# Reading a nanobody's interface with NifZ

The nanobody covers a stretch of β-strands and neighbouring loops on the nitrogen fixation protein NifZ, a surface that mixes hydrophobic side chains, acidic groups and exposed backbone. All structures and binding effects described here are computational predictions, with no experimental measurement behind them.

Target sequence: MLIDTLAPGDIIYAADDIVNDGSLPGLPDDALIAEKDRRGVIINTGHLEENPDKVLVLVRFETGVAAGELGPAVACWPDELYIPMDNMN

Starting nanobody: QVQLVESGGGLVQPGGSLRLSCAASGFTVGSSMMTWVRQAPGKGPEWIAVIFEDGSILRTDSTKGRFTISRDNAKNTLYLQMTSLKPEDTALYYCAKLHYSRRRRAYRGPGTQVTVSS

Co-folded model of the target and the binder:
């Protein structure tokens, strides 16, 4: 995944169901945070300076209620996400 | 056995500051990916900030730079410095130890209450 090309405001999608690993309070463990293919917006990204492949992506997924309405920020791993274009090297 | 205990919450007026602490045992904070999350009344939980093993930081946009995550490796303690507090920052604040895989269960403390009210 070309995570170093992703920027705040970019569109991204859930590659599979994303569930609570226990880090989010107020939701049962394994509760659905975002269903597969849910559209979201990148809020920010971060990585280890010594290993840029160790990346975390902060995403707000669309709620599906109002057009363009975004939910709370959720930390995601690159393998949980896919980009809208398959034009990458 | 992993334990996390948050402290430092309380009642504060708008515009005020607080520093939250998260005392850790059973693992080394300085070699772990650590985060602060919050749960406001009537809202979904929200990731606030992450500090990576090498000290690099990732922050959410909603706090607009008013909150800074840090750590003291000698004390094995994580911190959240909060400034310019607003009523919408009222929430339970939790620290958590993360893994680079959602398949591994995160460890989260019991939380500390922050209330911002005039």
């Amino acid at each position: 995944m070309l995570i170093d090309t992703l920027a705040p405001g970019d569109i991204i999608y859930a590659a599979d169901d994303i569930v609570n690993d226990g880090s989010l309070p107020g939701l049962p463990d394994d509760a659905l945070i975002a269903e597969k293919d849910r559209r979201g917006v990148i809020i920010n990204t971060g990585h280890l300076e010594e290993n840029p492949d160790k990346v975390l992506v902060l995403v707000r997924f669309e709620t599906g209620v109002a057009a363009g309405e975004l939910g709370p920020a959720v930390a995601c791993w690159p393998d949980e996400l896919y980009i809208p274009m398959d034009n990458m090297n | 056995q992993v334990q996390l205990v948050e402290s430092g919450g309380g009642l504060v007026q708008p515009g005020g500051s607080l520093r939250l602490s998260c005392a850790a045992s059973g693992f080394t904070v300085g070699s772990s990916m650590m985060t602060w999350v919050r749960q406001a009344p009537g809202k979904g939980p929200e990731w606030i900030a992450v500090i990576f093993e090498d000290g690099s930081i990732l922050r959410t946009d909603s706090t607009k730079g008013r909150f800074t995550i840090s750590r003291d490796n000698a004390k094995n303690t994580l911190y959240l410095q909060m400034t310019s507090l607003k009523p919408e920052d009222t929430a339970l604040y939790y620290c958590a130890k993360l893994h680079y895989s959602r398949r591994r269960r995160a460890y989260r403390g019991p939380g500390t209450q922050v209330t911002v009210s005039s």

Residues are numbered sequentially along each chain, without an antibody numbering scheme. Every change is in the binder, and each variant is made from and compared with the best design so far.

## Ser56Asn and Tyr100Trp

Do Ser56Asn and Tyr100Trp reduce binding to the target?

Result: No, they are predicted to increase it, and both are carried forward. In CDR2, Ser56 only grazes the target, whereas Asn56 hydrogen-bonds to the backbone of target His47. In CDR3, Tyr100 lies against target Lys54 and Trp77, while Trp100 meets Leu48, Lys54 and Val55. The larger ring may bury more hydrophobic surface, though either change could supply the gain.

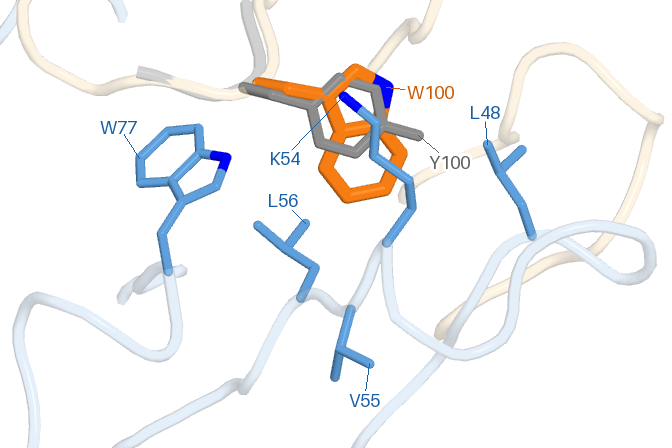
Tyr100Trp is shown with the old side chain gray, the new one orange, and target Leu48, Lys54, Val55, Leu56 and Trp77 blue. Each close-up shows one of several predicted models, with close polar atoms joined by dashes; a bond that most other predictions lack is treated as absent in the text.

## Asp54Val and Leu58Tyr

What is the expected binding outcome of Asp54Val with Leu58Tyr?

Result: Probably greatly diminished binding. In CDR2, Asp54 hydrogen-bonds to the backbone of target Glu49, and Leu58 rests on target Asn44, Thr45, Gly46 and Leu56. Valine cannot make that bond, and tyrosine may suit the strand surface less well. The variant cannot be placed reliably, so its contacts are unknown.

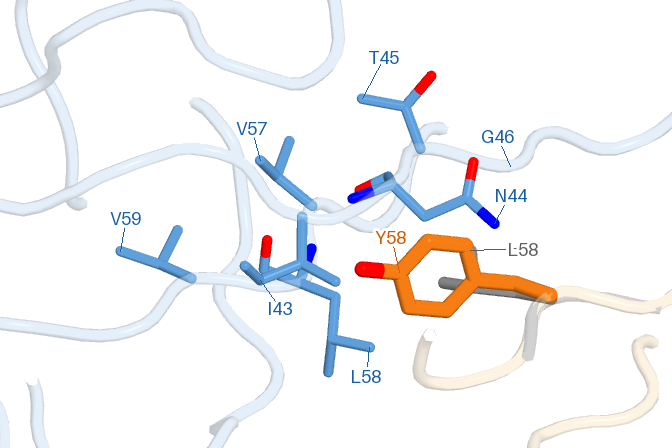
Leu58Tyr is overlaid on the earlier pose beside target Asn44, Thr45 and Gly46.

## Phe52Leu and Leu58Ser

Is the Phe52Leu, Leu58Ser variant an improvement over the best design so far?

Result: No, it is a large predicted step backward, with no dependable binding geometry. The CDR2 ring of Phe52 covers target Gly46, His47, Leu48 and Leu56, next to binder Leu58. Shrinking both side chains probably dismantles a shared hydrophobic patch.

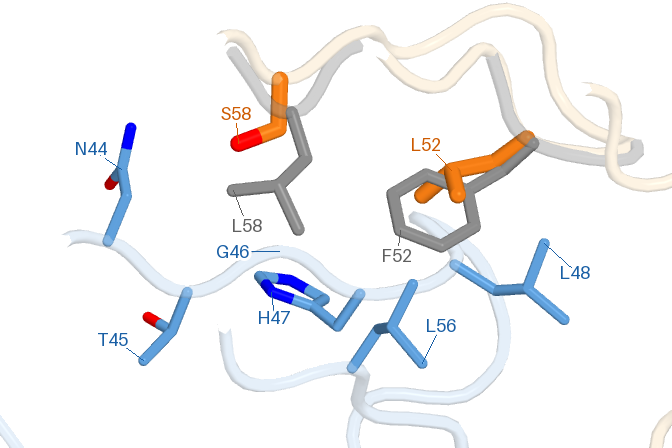
Phe52Leu and Leu58Ser are overlaid on the earlier pose near target Gly46, Leu48 and Leu56.

## Arg59Tyr and Trp100Gln

Do Arg59Tyr and Trp100Gln reduce binding?

Result: Yes, they reduce predicted binding. CDR2 position 59 keeps its hydrogen bond to target Asn44, which uses the binder's backbone. Gln100 hydrogen-bonds to target Lys54 but gives up tryptophan's contacts with Leu48 and Val55, suggesting that a polar bond does not repay the lost hydrophobic cover.

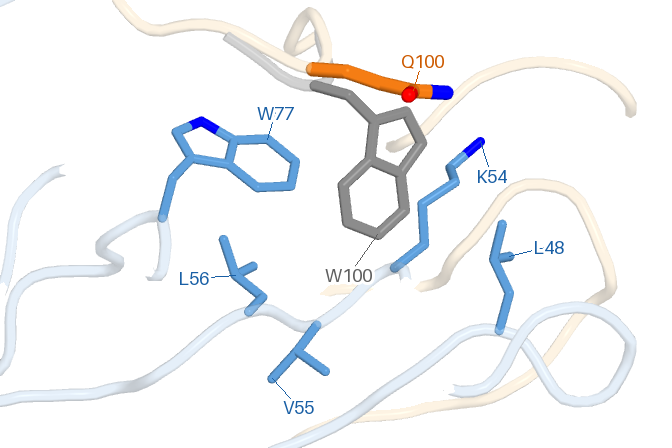
Trp100Gln is shown with target Leu48, Lys54 and Val55.

## Glu53Asp and Arg102Asn

What is the expected outcome of Glu53Asp with Arg102Asn?

Result: Probably much weaker binding, and no clear pose emerges. Arg102 in CDR3 forms a salt bridge with target Glu80, bonds to the backbone of Ala75, and lies against Ile18, Asp21 and Trp77. Asparagine lacks the reach and charge for that role. Shortening Glu53 in CDR2 may also cost its contact with target Leu48.

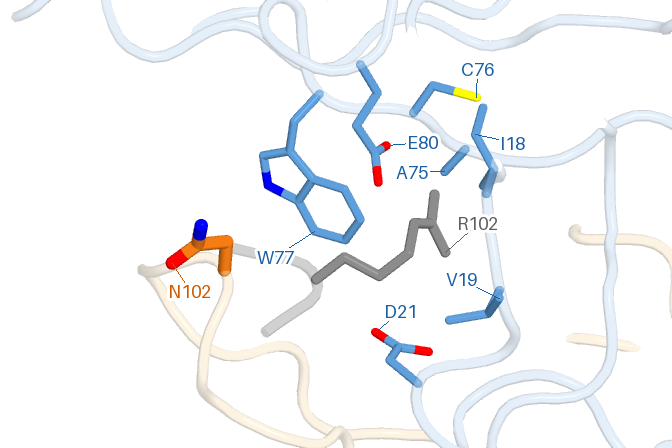
Arg102Asn is overlaid on the earlier pose near target Asp21, Ala75 and Glu80.

## Val50Ala, Arg102Pro and Ala106Arg

Do Val50Ala, Arg102Pro and Ala106Arg improve on the best design so far?

Result: No, predicted binding falls sharply, and the placement is uncertain. Proline cannot reproduce arginine's salt bridge. Ala106 in CDR3 pairs backbone to backbone with target Asp21, where a long side chain might crowd the loop. Val50 in CDR2 touches target Leu56, which alanine may not reach. These effects cannot be separated here.

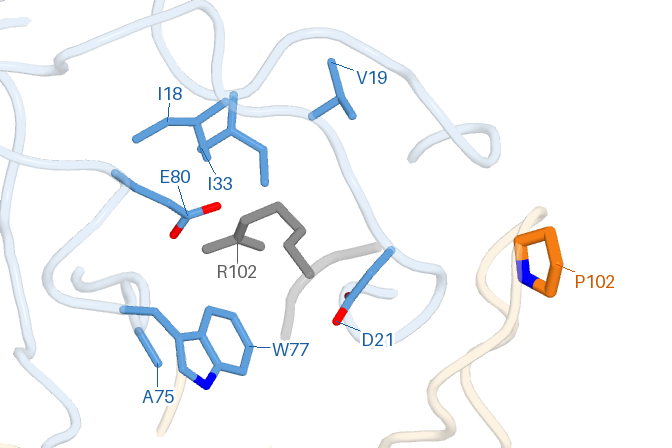
Arg102Pro is overlaid on the earlier pose near target Ile18, Trp77 and Glu80.

## Asn56Phe and His99Val

Do Asn56Phe and His99Val reduce binding?

Result: Yes, a severe reduction is predicted, without a trustworthy pose. A phenyl ring cannot replace Asn56's hydrogen bond to target His47. His99 in CDR3 bonds to target Trp77 through its own backbone, so any harm from valine may come through altered loop shape.

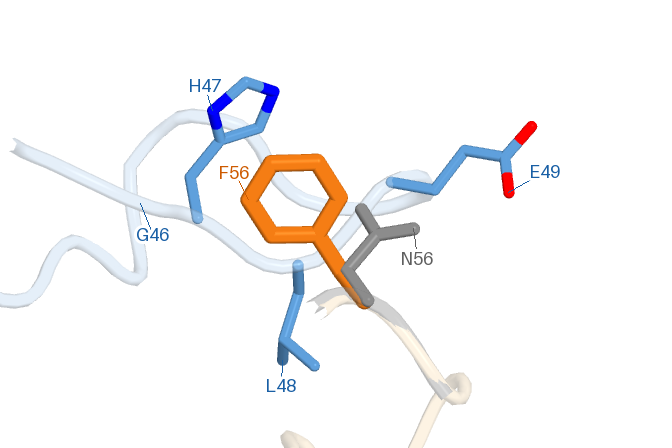
Asn56Phe is overlaid on the earlier pose beside target His47 and Glu49.

## Met33Tyr and Phe52Val

What is the expected outcome of Met33Tyr with Phe52Val?

Result: Probably far poorer binding, with the new contacts unresolved. Met33 in CDR1 only brushes target Leu56 and Trp77, so it has little contact to lose, although tyrosine adds bulk. Valine is probably too small to span target Gly46 through Leu48 as Phe52 does.

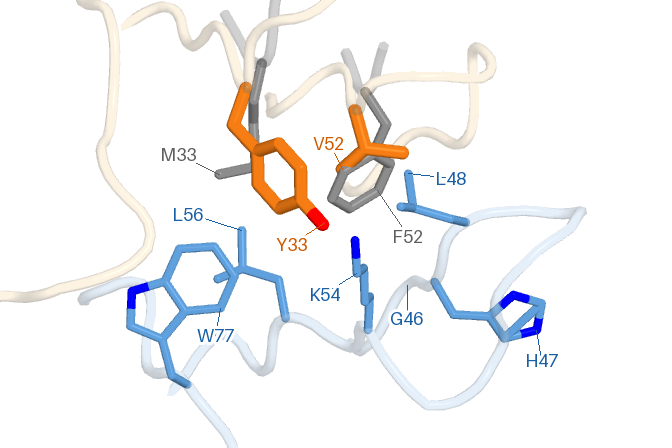
Met33Tyr and Phe52Val are shown with target Leu48, Leu56 and Trp77.

## Leu58Ala, Arg102Ala and Arg104Trp

Is the Leu58Ala, Arg102Ala, Arg104Trp variant an improvement?

Result: No, it is predicted to be far worse and has no reliable placement. The alanines remove side chains that reach the target's Asn44 strand and Glu80, probably weakening separate regions at once. Arg104 in CDR3 only skims target Asp21, and the effect of tryptophan there is unclear.

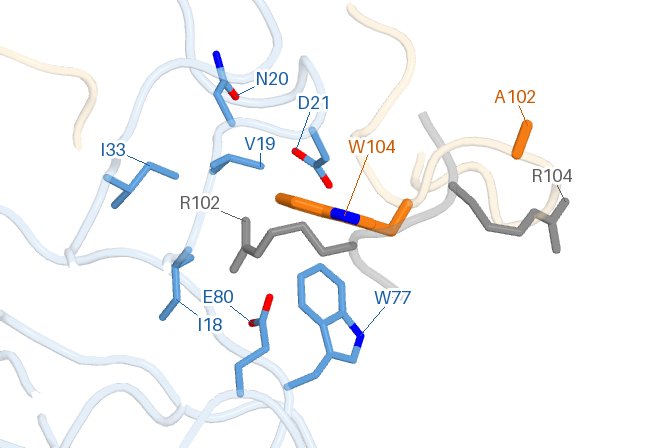
Arg102Ala and Arg104Trp are overlaid on the earlier pose near target Asp21 and Glu80.

## Leu58Phe and Trp100Gly

Do Leu58Phe and Trp100Gly reduce binding?

Result: Yes, computed binding drops steeply, leaving the pose in doubt. Glycine removes the ring covering target Leu48, Lys54 and Val55 and may loosen CDR3. Phenylalanine also puts a different shape against the target strand where binder Leu58 sits.

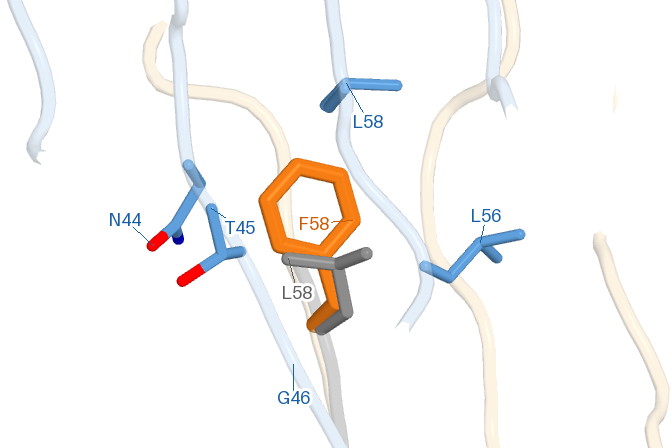
Leu58Phe is overlaid on the earlier pose beside target Asn44, Gly46 and Leu56.

## Leu98Ile and Arg104Glu

What is the expected outcome of Leu98Ile with Arg104Glu?

Result: Probably improved binding, and both CDR3 changes are kept. Position 98 lightly touches target Ser23 before and after, now also brushing Leu56, while position 104 still just skims target Asp21. Binder Ala106 gains contact with target Gly22, and binder Glu53 leaves target Leu48. These small shifts do not clearly explain the improvement.

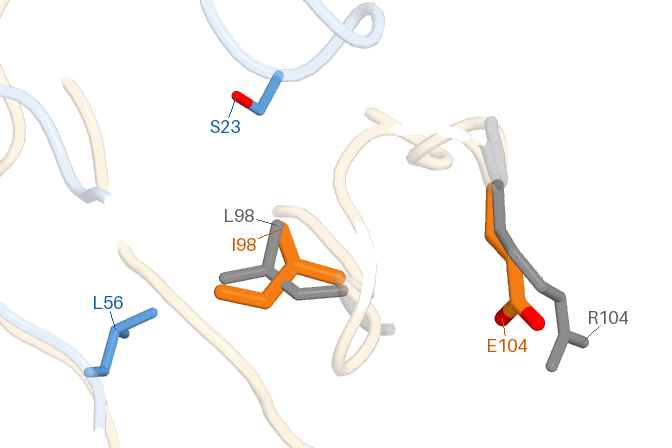
Leu98Ile and Arg104Glu are shown with target Ser23 and Leu56.

## Thr28Ser, Met33Leu and Val50Ala

Do Thr28Ser, Met33Leu and Val50Ala improve on the best design so far?

Result: Yes, an improvement is predicted, and all three are carried forward. In CDR1, position 28 has no lasting target contact either way, and position 33 loses its faint touch on target Leu56. Ala50 largely withdraws from that leucine, while binder Trp100 now rests against it. The trimming may let the ring settle closer. It also suggests that Val50Ala was not the main problem in its earlier combination.

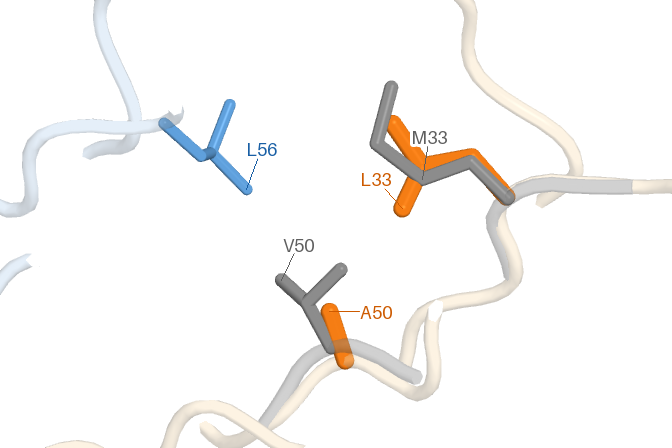
Val50Ala and Met33Leu are shown with target Leu56.

## Ala96Leu and Trp100Leu

Do Ala96Leu and Trp100Leu reduce binding?

Result: Yes, they greatly reduce predicted binding. Leu96 in CDR3 meets target Ser23 more fully than alanine does. Leu100 contacts target Lys54 and Trp77 but misses Leu48, Val55 and Leu56, suggesting that hydrophobicity without breadth is insufficient. Binder Trp47 and Arg59 also lose their backbone hydrogen bonds to target Ala73 and Asn44.

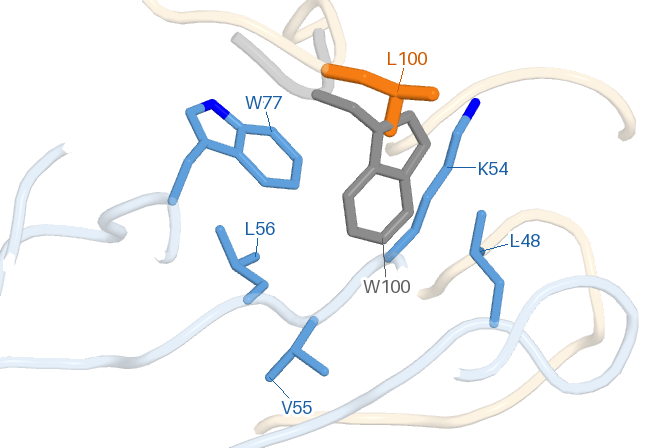
Trp100Leu is shown with target Leu48, Lys54, Leu56 and Trp77.

## Leu58Lys and Arg102His

What is the expected outcome of Leu58Lys with Arg102His?

Result: Probably much diminished binding, with no convincing pose. Lysine brings a charge to a position that leans on target Leu56. Histidine, shorter than arginine and mostly neutral, is unlikely to preserve the salt bridge to target Glu80.

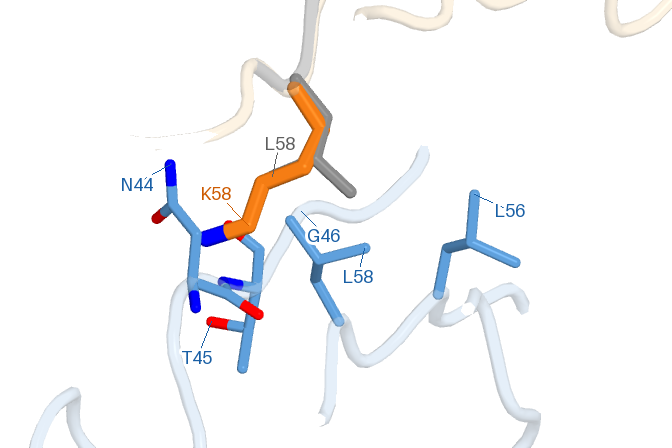
Leu58Lys is overlaid on the earlier pose near target Asn44, Thr45 and Leu56.

## Phe52Gln and Arg102Ala

Is the Phe52Gln, Arg102Ala variant an improvement?

Result: No, it is a major predicted setback, and its geometry is unsettled. Glutamine offers a polar amide where a ring covers target Leu48 and Leu56. Alanine can bond neither to target Glu80 nor to the backbones of Val19 and Ala75. Both losses plausibly contribute.

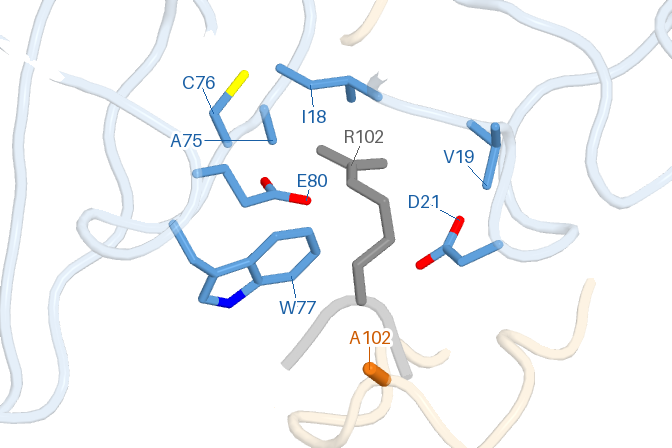
Arg102Ala is overlaid on the earlier pose near target Val19, Ala75 and Glu80.

## Leu58Phe and Ile98Leu

Do Leu58Phe and Ile98Leu reduce binding?

Result: Yes, modelled binding is far weaker. Phe58 keeps leucine's contacts and adds target Gly46 and the target's own Leu58, while Leu98 settles against target Trp77. However, binder Asp61, Trp100 and Arg102 lose contacts with target Ile43, Leu56 and Val19, respectively. Extra local packing may disturb the wider fit, though reversing the earlier change at 98 could also matter.

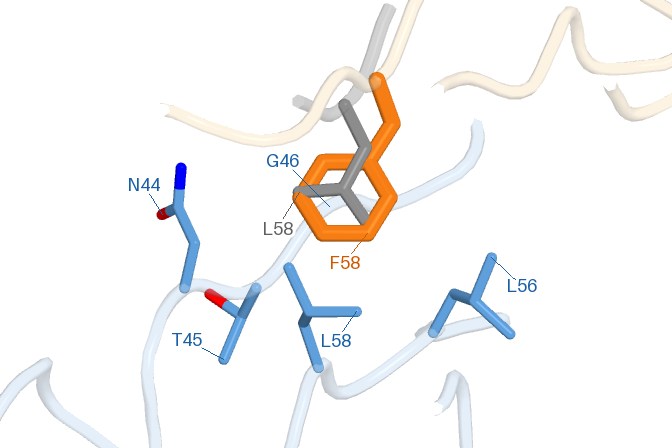
Leu58Phe is shown with target Asn44, Gly46, Leu56 and Leu58.

## His99Ser and Trp100Gly

What is the expected outcome of His99Ser with Trp100Gly?

Result: Probably far weaker binding. Both positions lose their backbone hydrogen bonds to target Trp77 and now merely graze it, and tryptophan's hydrophobic contacts vanish. Binder Arg102 and Ala106 also lose contacts, consistent with a loosening that spreads along CDR3.

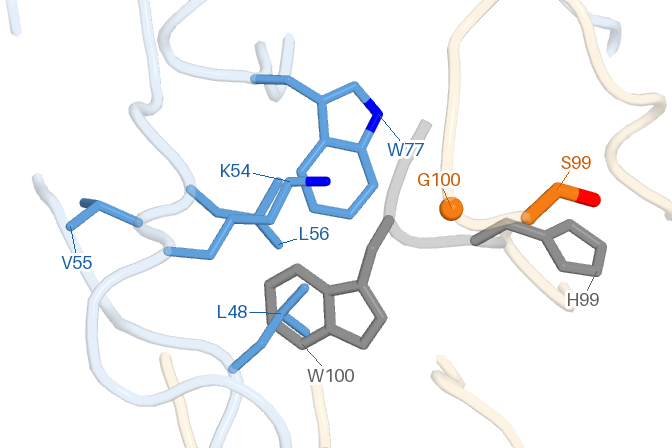
Trp100Gly and His99Ser are shown with target Leu48, Lys54 and Trp77.

## Ile98Pro, His99Asn and Ser101Arg

Do Ile98Pro, His99Asn and Ser101Arg improve on the best design so far?

Result: No, they are a large predicted step backward, with no credible pose. Binder Ile98 and Ser101 touch the target only lightly, and His99 bonds to target Trp77 through its backbone. Proline's rigidity or arginine's bulk might distort this part of CDR3, but the cause is unresolved.

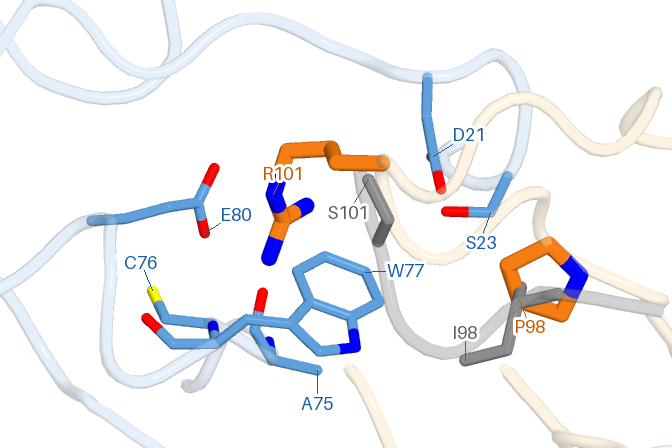
Ser101Arg and Ile98Pro are overlaid on the earlier pose near target Asp21, Ser23 and Trp77.

## The final design

The best design overall combines Thr28Ser, Met33Leu, Val50Ala, Ser56Asn, Leu98Ile, Tyr100Trp and Arg104Glu. It is predicted to bind far better than the starting nanobody, with a confidently modelled interface.

Final sequence: QVQLVESGGGLVQPGGSLRLSCAASGFSVGSSLMTWVRQAPGKGPEWIAAIFEDGNILRTDSTKGRFTISRDNAKNTLYLQMTSLKPEDTALYYCAKIHWSRRERAYRGPGTQVTVSS

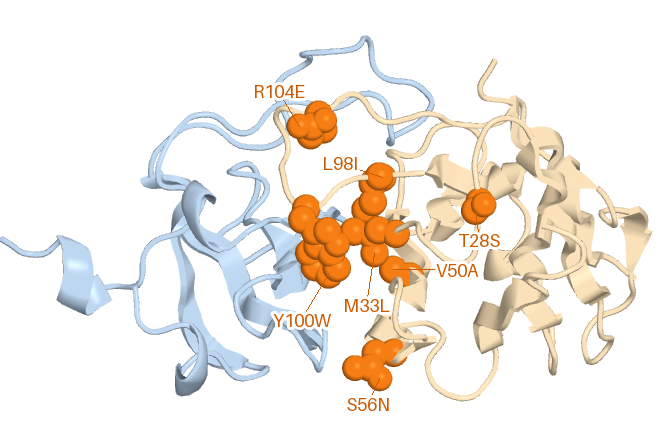
The final complex shows the target pale blue, the binder pale orange, and side chains that differ from the start as orange spheres.

## What NifZ wants from a binder

Because the changes come in groups, preferences at single positions are inferences. In CDR3, the predictions favor a broad aromatic side chain at 100, where tryptophan covers target Leu48, Lys54, Val55 and Leu56. They also favor a long, positive arginine at 102, reaching target Glu80 and nearby backbone.

In CDR2, they favor phenylalanine at 52 and leucine at 58 against the target's strands, with Asp54 and Asn56 hydrogen-bonding to target backbone. Alanine suffices at 50, and the lightly engaged CDR3 position 104 accepts a charge reversal.

The framework contributes too, although it is never varied. Binder Val37, Gln39, Pro45, Tyr94 and Arg108 surround target Pro25, binder Trp47 pairs with the backbone of target Ala73, and binder Asp61 forms a salt bridge with target Arg60.

The predictions disfavor shrinking the rings at binder positions 52 and 100, replacing Arg102, or making position 58 smaller, charged or aromatic. They also argue against changes that unsettle the CDR3 backbone beside target Trp77, or that gain contact in one place at the expense of the surrounding fit.